Student: The target is an HPr domain-containing protein from Halobacillus, possibly just one domain of it, and the binder is a helical minibinder of 75 residues.

Target sequence: MEVTRMEELSSYQLHLHQPLQTNQVMKLYKLVSKSNQNVYVHQNHLIADSGHLPKLMSFFLLMDINEPLVMIIDGEEVEQTFQEIESSWKDNIAEANCRRRYTDSIINSNSSIFV

Starting binder: MSSKQERLDRLAFVFVLMFRAARGNPELKEEMYRRVDIITDGIARLIAEGELTEEKLDRIIETTEELLEEFRAAQ

Backbone model:
């Protein structure tokens, strides 16, 4: 039985100055592997699950540094997870913003009823 | 138009729902990755040919939503 209590889904937009190094991508993989979180990265038609290391490495190799990167975080304490990622990539990030619309996803439509 | 980007963002969201539906099932996850690769490769080809339209993206989104329901039913 699937229950989505206490889970959040948020998206963030990042612009990178320069490509991430392998160790920075590995830090994301390790963070996701140790947490109860799922982190997805998306740009145009490219998407990767950060828990799938080959796809994750391919994503960062193929992405266009001149386009925004979208990061989608699914789980508990989503904002804290993003802050850890942002800190790990601090030297590479030019700009980061929360998009915030995906907290009202189909799965979380119950939250709009409680307003 | 900007509405192509909105559709690509919507498609990415459907992919995320597929990832959630396949979670905890390694064989389903492998199948999901294969299906997502086929879809993204197809879009890449349409982009390269200058043939990616809003109408084609709507059909791709509909097909992907059908796949999502297949993965949900398999859980």
């Amino acid at each position: 039985m699937e229950v989505t209590r206490m889970e959040e889904l948020s998206s963030y937009q990042l612009h990178l100055h320069q490509p991430l190094q392998t160790n920075q991508v590995m830090k994301l993989y390790k963070l996701v592997s140790k947490s109860n979180q799922n982190v997805y990265v998306h740009q145009n038609h490219l998407i990767a699950d950060s828990g799938h290391l080959p796809k994750l490495m391919s994503f960062f190799l193929l992405m266009d540094i001149n386009e925004p990167l979208v990061m989608i975080i699914d789980g508990e304490e989503v904002e804290q997870t993003f802050q850890e990622i942002e800190s790990s990539w601090k030297d590479n990030i030019a700009e980061a913003n929360c998009r915030r619309r995906y907290t009202d996803s189909i799965i979380n439509s119950n939250s709009s009823i409680f307003v | 138009m900007s509405s192509k980007q909105e559709r690509l963002d919507r498609l990415a969201f459907v992919f995320v729902l597929m990832f959630r539906a396949a979670r905890g099932n390694p064989e389903l996850k492998e199948e999901m990755y294969r299906r997502v690769d086929i879809i993204t490769d197809g879009i890449a080809r349409l982009i390269a040919e200058g043939e990616l339209t809003e109408e084609k993206l709507d059909r791709i989104i509909e097909t992907t939503e059908e796949l999502l329901e297949e993965f949900r039913a398999a859980q």

Where is the site?

Tutor: It spans the target's strands, including Y40, H42, I47, D49 and D74, plus neighbouring loops, helical residues such as K55, and the C-terminal tail. Every structure and binding effect here is a prediction and may be mistaken. Each trial makes substitutions in the incumbent, the best binder so far.

Student: What happens with V16→K and D37→F?

Tutor: Computed binding goes down sharply, and no reliable pose emerges. In the binder's first helix, V16 rests against target Y40 and I72; in its second, D37 forms a salt bridge with target K55. Burying a charge and losing an ion pair could each be costly.

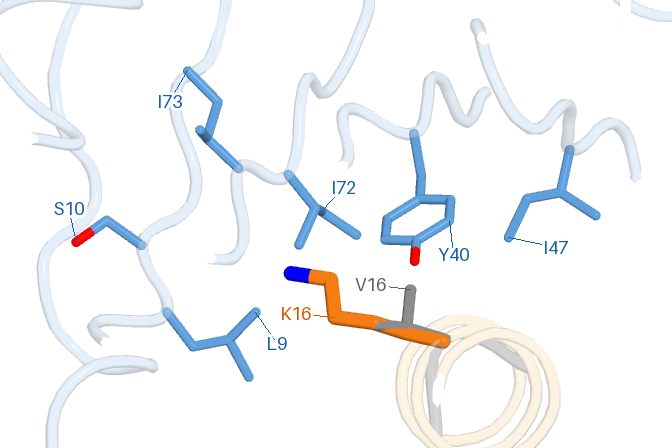
V16→K laid onto the earlier pose near target Y40, I47 and I72, with the old side chain gray, the new one orange and target residues blue. The close-ups each come from a single predicted structure, whose polar contacts are dashed; the discussion ignores those that don't recur across predictions.

Student: And I39→T, in the second helix?

Tutor: Predicted affinity rises greatly, making this the incumbent. Neither side chain keeps a steady hold on the target, although binder R72 gains a hydrogen bond to the backbone of target I107. The effect is probably indirect, perhaps through how the helices settle together.

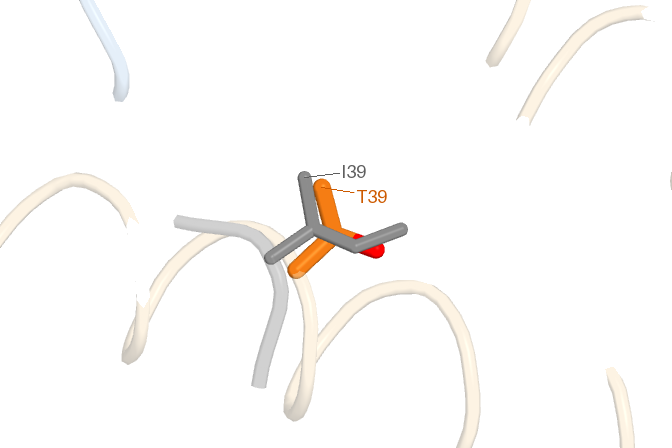
I39→T, with no target residue close enough to draw.

Student: What about R23→M, in the loop after the first helix?

Tutor: It ranks worse. Arginine forms salt bridges with target E7 and D74, whereas methionine only grazes target N38. That acidic patch seems to favor a positive partner.

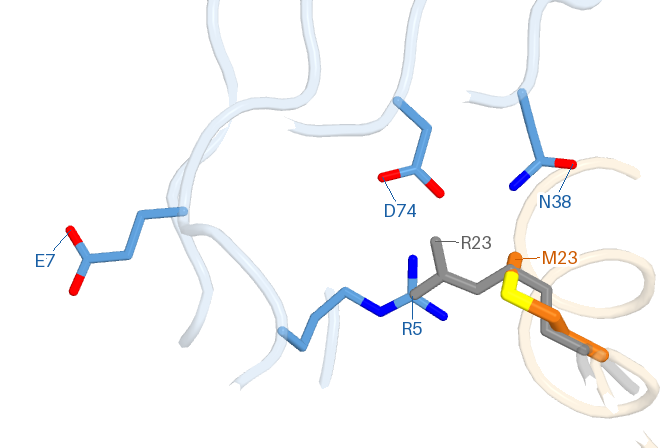
R23→M beside target E7, N38 and D74.

Student: How does E69→A fare, in the third helix?

Tutor: The modelled interface improves, and the alanine stays. Glutamate hardly reaches target N110, but alanine sits against it, while binder R10 and E65 gain hydrogen bonds to target S112. A smaller, uncharged side chain may let the tail come closer.

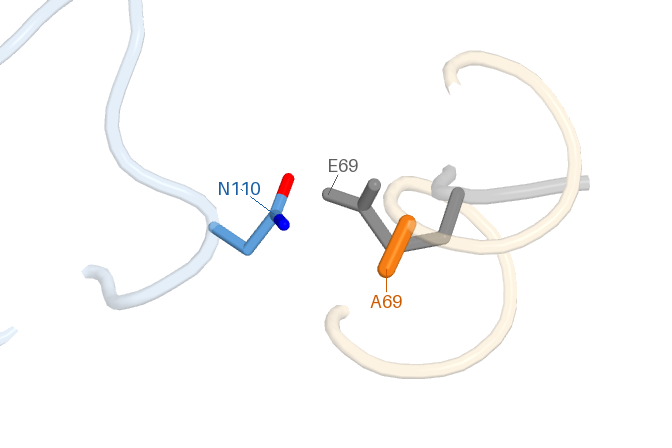
E69→A beside target N110.

Student: E6→Q together with F15→H?

Tutor: The pair is superior by the score, and both carry forward. Position 6 has no lasting contact either way, and histidine leans less on target I47 than phenylalanine does. Binder F19 gains contact with target D49, and binder R20 trades packing on target I107 for L9 and D74. These shifts do not reveal which substitution helps.

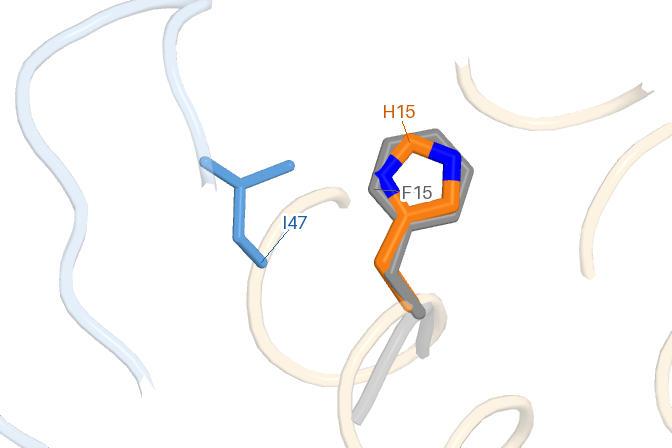
F15→H beside target I47.

Student: What comes of A12→P with R20→Y?

Tutor: Predicted affinity falls steeply, leaving no dependable pose. In the incumbent, A12 lies against target H42 and R20 pairs with target D74. Proline tends to disrupt a helix and tyrosine lacks the charge, so either could be responsible.

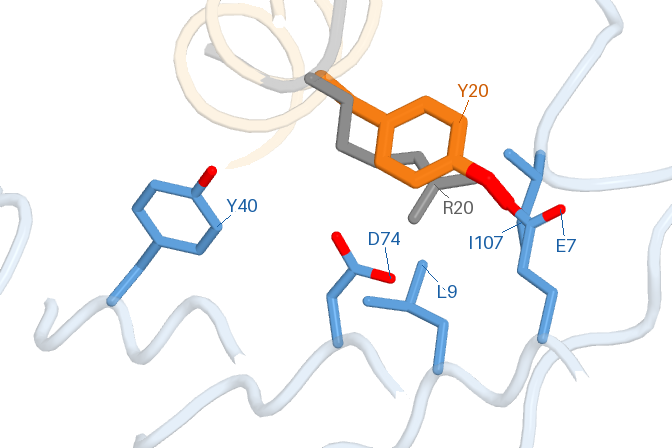
R20→Y near target E7, L9, Y40 and D74.

Student: And R20→A alone?

Tutor: Computed binding goes down. Alanine gives up the salt bridge to target D74 and the packing against target L9, merely brushing Y40 and D74. Arginine's reach and charge probably both contribute.

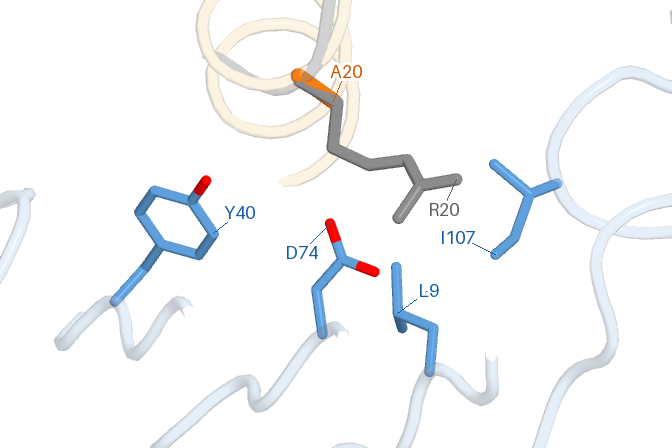
R20→A near target L9, Y40 and D74.

Student: What does A44→G do, in the second helix?

Tutor: The ranking is essentially unchanged, so the incumbent stands. Both residues only skim target H45, suggesting that the methyl group adds little.

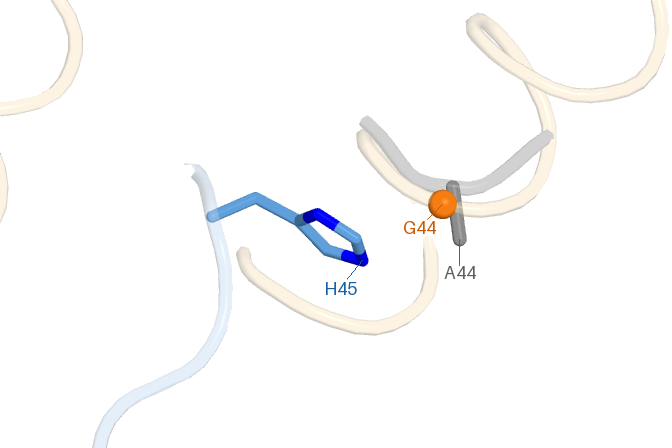
A44→G beside target H45.

Student: How about A12→L with K29→R?

Tutor: The modelled interface deteriorates badly. Leucine reaches beyond target H42 to I47, V70 and I72, while arginine, like lysine, makes only glancing contact around target D49. Meanwhile binder L8 loses target H45, and binder R20 loses target L9. Leucine may crowd a tight spot despite its added contacts, though its effect is not isolated.

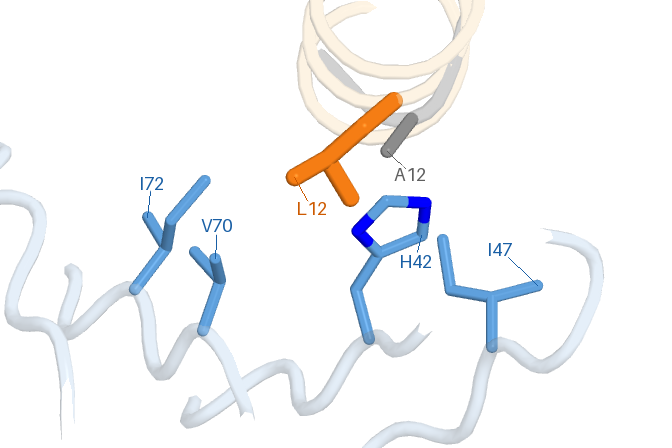
A12→L among target H42, I47, V70 and I72.

Student: And N25→D, in the binder's loop?

Tutor: Predicted affinity holds about level, and the substitution is not kept. Neither residue engages the target steadily, so the new charge appears to matter little.

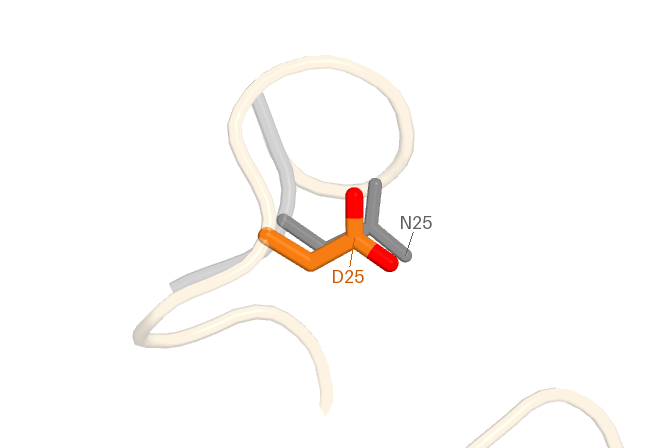
N25→D, with no target residue near enough to show.

Student: What of F13→L with Y33→W?

Tutor: That variant is inferior by the score. Binder F13 touches target L9, Y102, I106 and V115, and leucine retains only Y102. Tryptophan spreads across more of the target, including Y40 and I47, but lacks tyrosine's hydrogen bond to D49, and binder F19 loses target I47 and D49. Thinner packing at 13 or crowding at 33 could explain it.

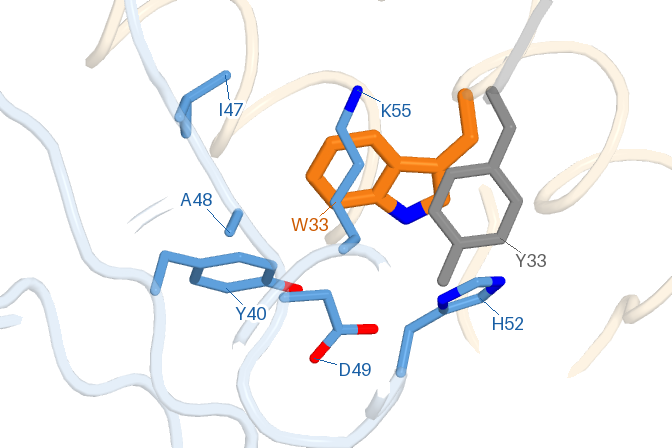
Y33→W among target Y40, I47, D49, H52 and K55.

Student: R23→I alongside A44→V?

Tutor: Together they rank far worse. Isoleucine forfeits the salt bridges to target E7 and D74, as methionine does, and valine still only skims target H45. The lost charge probably contributes, and two β-branched side chains may also strain the binder's backbone.

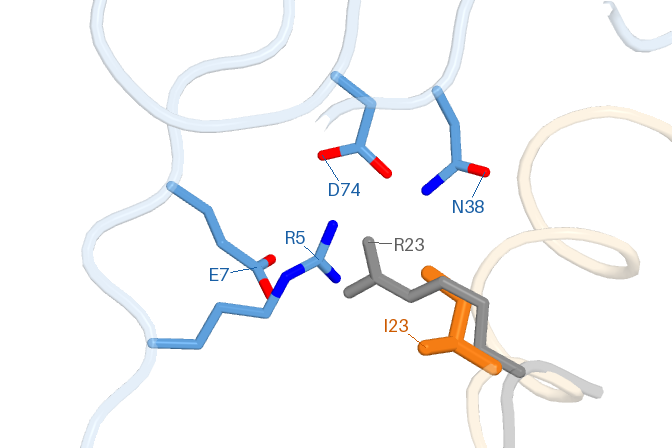
R23→I near target E7, N38 and D74.

Student: How do F13→Y and R72→L turn out?

Tutor: Computed binding goes down. Tyrosine keeps target L9, Y102 and I106 but loses V115. Binder R72, in the third helix, hydrogen-bonds to the target backbone from I107 to S109 and to N110; leucine cannot, and finds no stable contact. Binder R10 also releases target S112. A looser hold on the tail is a plausible cause, with the blame undivided.

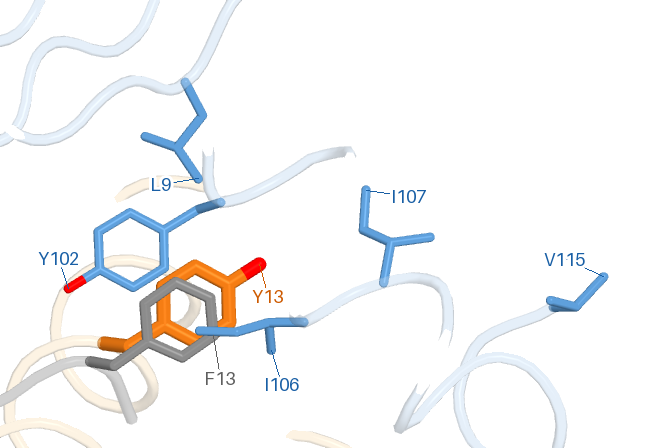
F13→Y among target L9, Y102, I106 and V115.

Student: And F13→M with F19→W?

Tutor: Predicted affinity rises, giving a new incumbent. Methionine keeps target L9, Y102 and V115 and exchanges I106 for I113 and F114. Tryptophan covers target Y40, I47 and D49, as phenylalanine does. Binder D9 gains a backbone hydrogen bond with target V115, although binder R10 loses its bonds to target S112. Flexible methionine may accommodate the tail, or the larger ring may fit more snugly; the pair shares the credit.

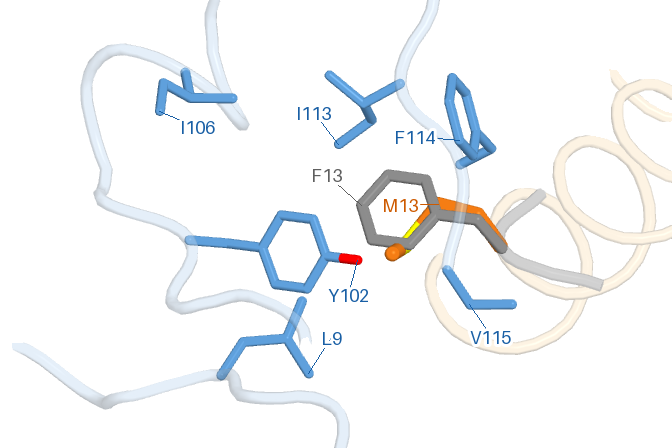
F13→M among target L9, Y102, I113, F114 and V115.

Student: What follows from D37→E?

Tutor: It is far inferior by the score. Glutamate still touches target K55, but the salt bridge disappears, as does the backbone bond between binder D9 and target V115. Since the charge is the same, the extra methylene probably misplaces the carboxylate.

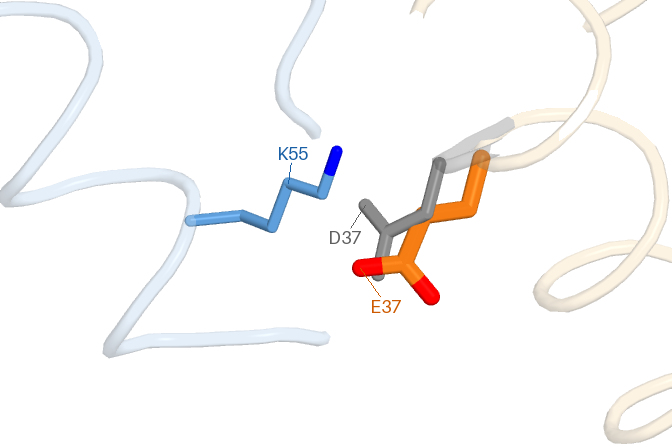
D37→E beside target K55.

Student: And W19→L?

Tutor: The modelled interface deteriorates markedly. Leucine retains target Y40 but loses I47 and D49, and binder D9 lets go of the target's tail. This surface seems to need a broad ring, which phenylalanine and tryptophan both supply.

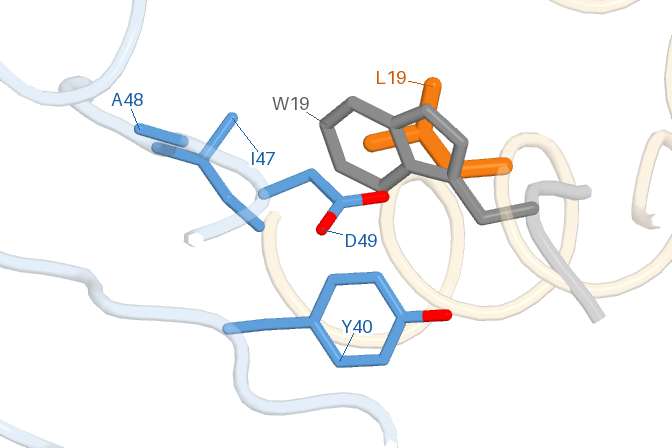
W19→L near target Y40, I47 and D49.

Student: What about R10→K with Y33→F?

Tutor: Computed binding goes down heavily, and no pose can be trusted. Binder R10 lies against target S112 and hydrogen-bonds to the I113 backbone, while binder Y33 bonds to target D49 and touches H52. Lysine offers fewer hydrogen-bond donors and phenylalanine has no hydroxyl, so either conservative change could undo a polar anchor.

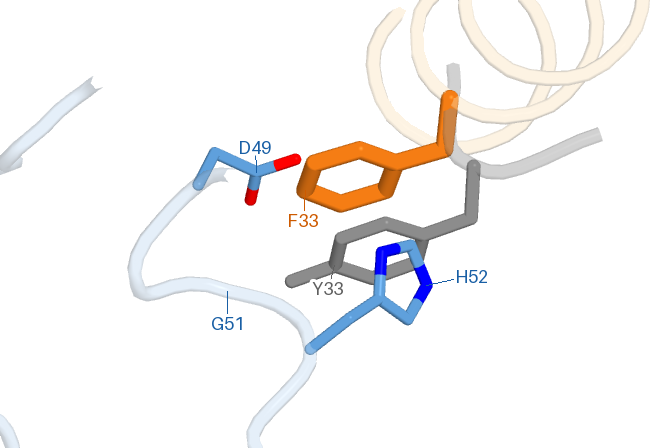
Y33→F near target D49, G51 and H52.

Student: Which design is best overall?

Tutor: The one carrying E6→Q, F13→M, F15→H, F19→W, I39→T and E69→A. It ranks far better than the start, and its interface is predicted with confidence.

Final binder: MSSKQQRLDRLAMVHVLMWRAARGNPELKEEMYRRVDITTDGIARLIAEGELTEEKLDRIIETTEELLAEFRAAQ

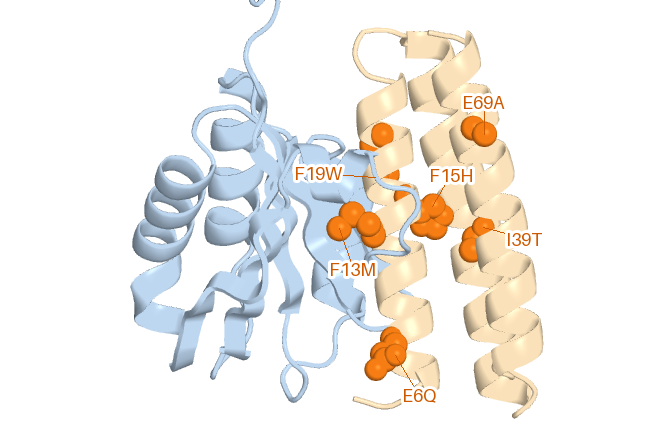
The final complex, with the target pale blue, the binder pale orange and side chains that differ from the start as orange spheres.

Student: So what does this target want from a binder?

Tutor: The predictions favor nonpolar packing bordered by well-placed polar groups. Single substitutions give the clearest support: an aromatic ring at binder 19 over target Y40 and I47, arginines at 20 and 23 facing target D74 and E7, and aspartate at 37 for target K55. They also favor alanine at 69 and threonine at 39, the latter for reasons the contacts leave unclear.

Paired substitutions suggest, less firmly, keeping binder A12 small against target H42, V16 nonpolar against target Y40 and I72, M13 against the tail, and Y33 bonded to target D49, with binder R10 and R72 available to the target's backbone. Binder L8, D9, I43 and I47 also hold the modelled interface, around target H42, N44, H45 and R99, but are untested.

The predictions argue against neutralizing binder R20 or R23, lengthening D37 or shrinking the ring at 19. More tentatively, they discourage bulk or proline at 12 and a charge at 16.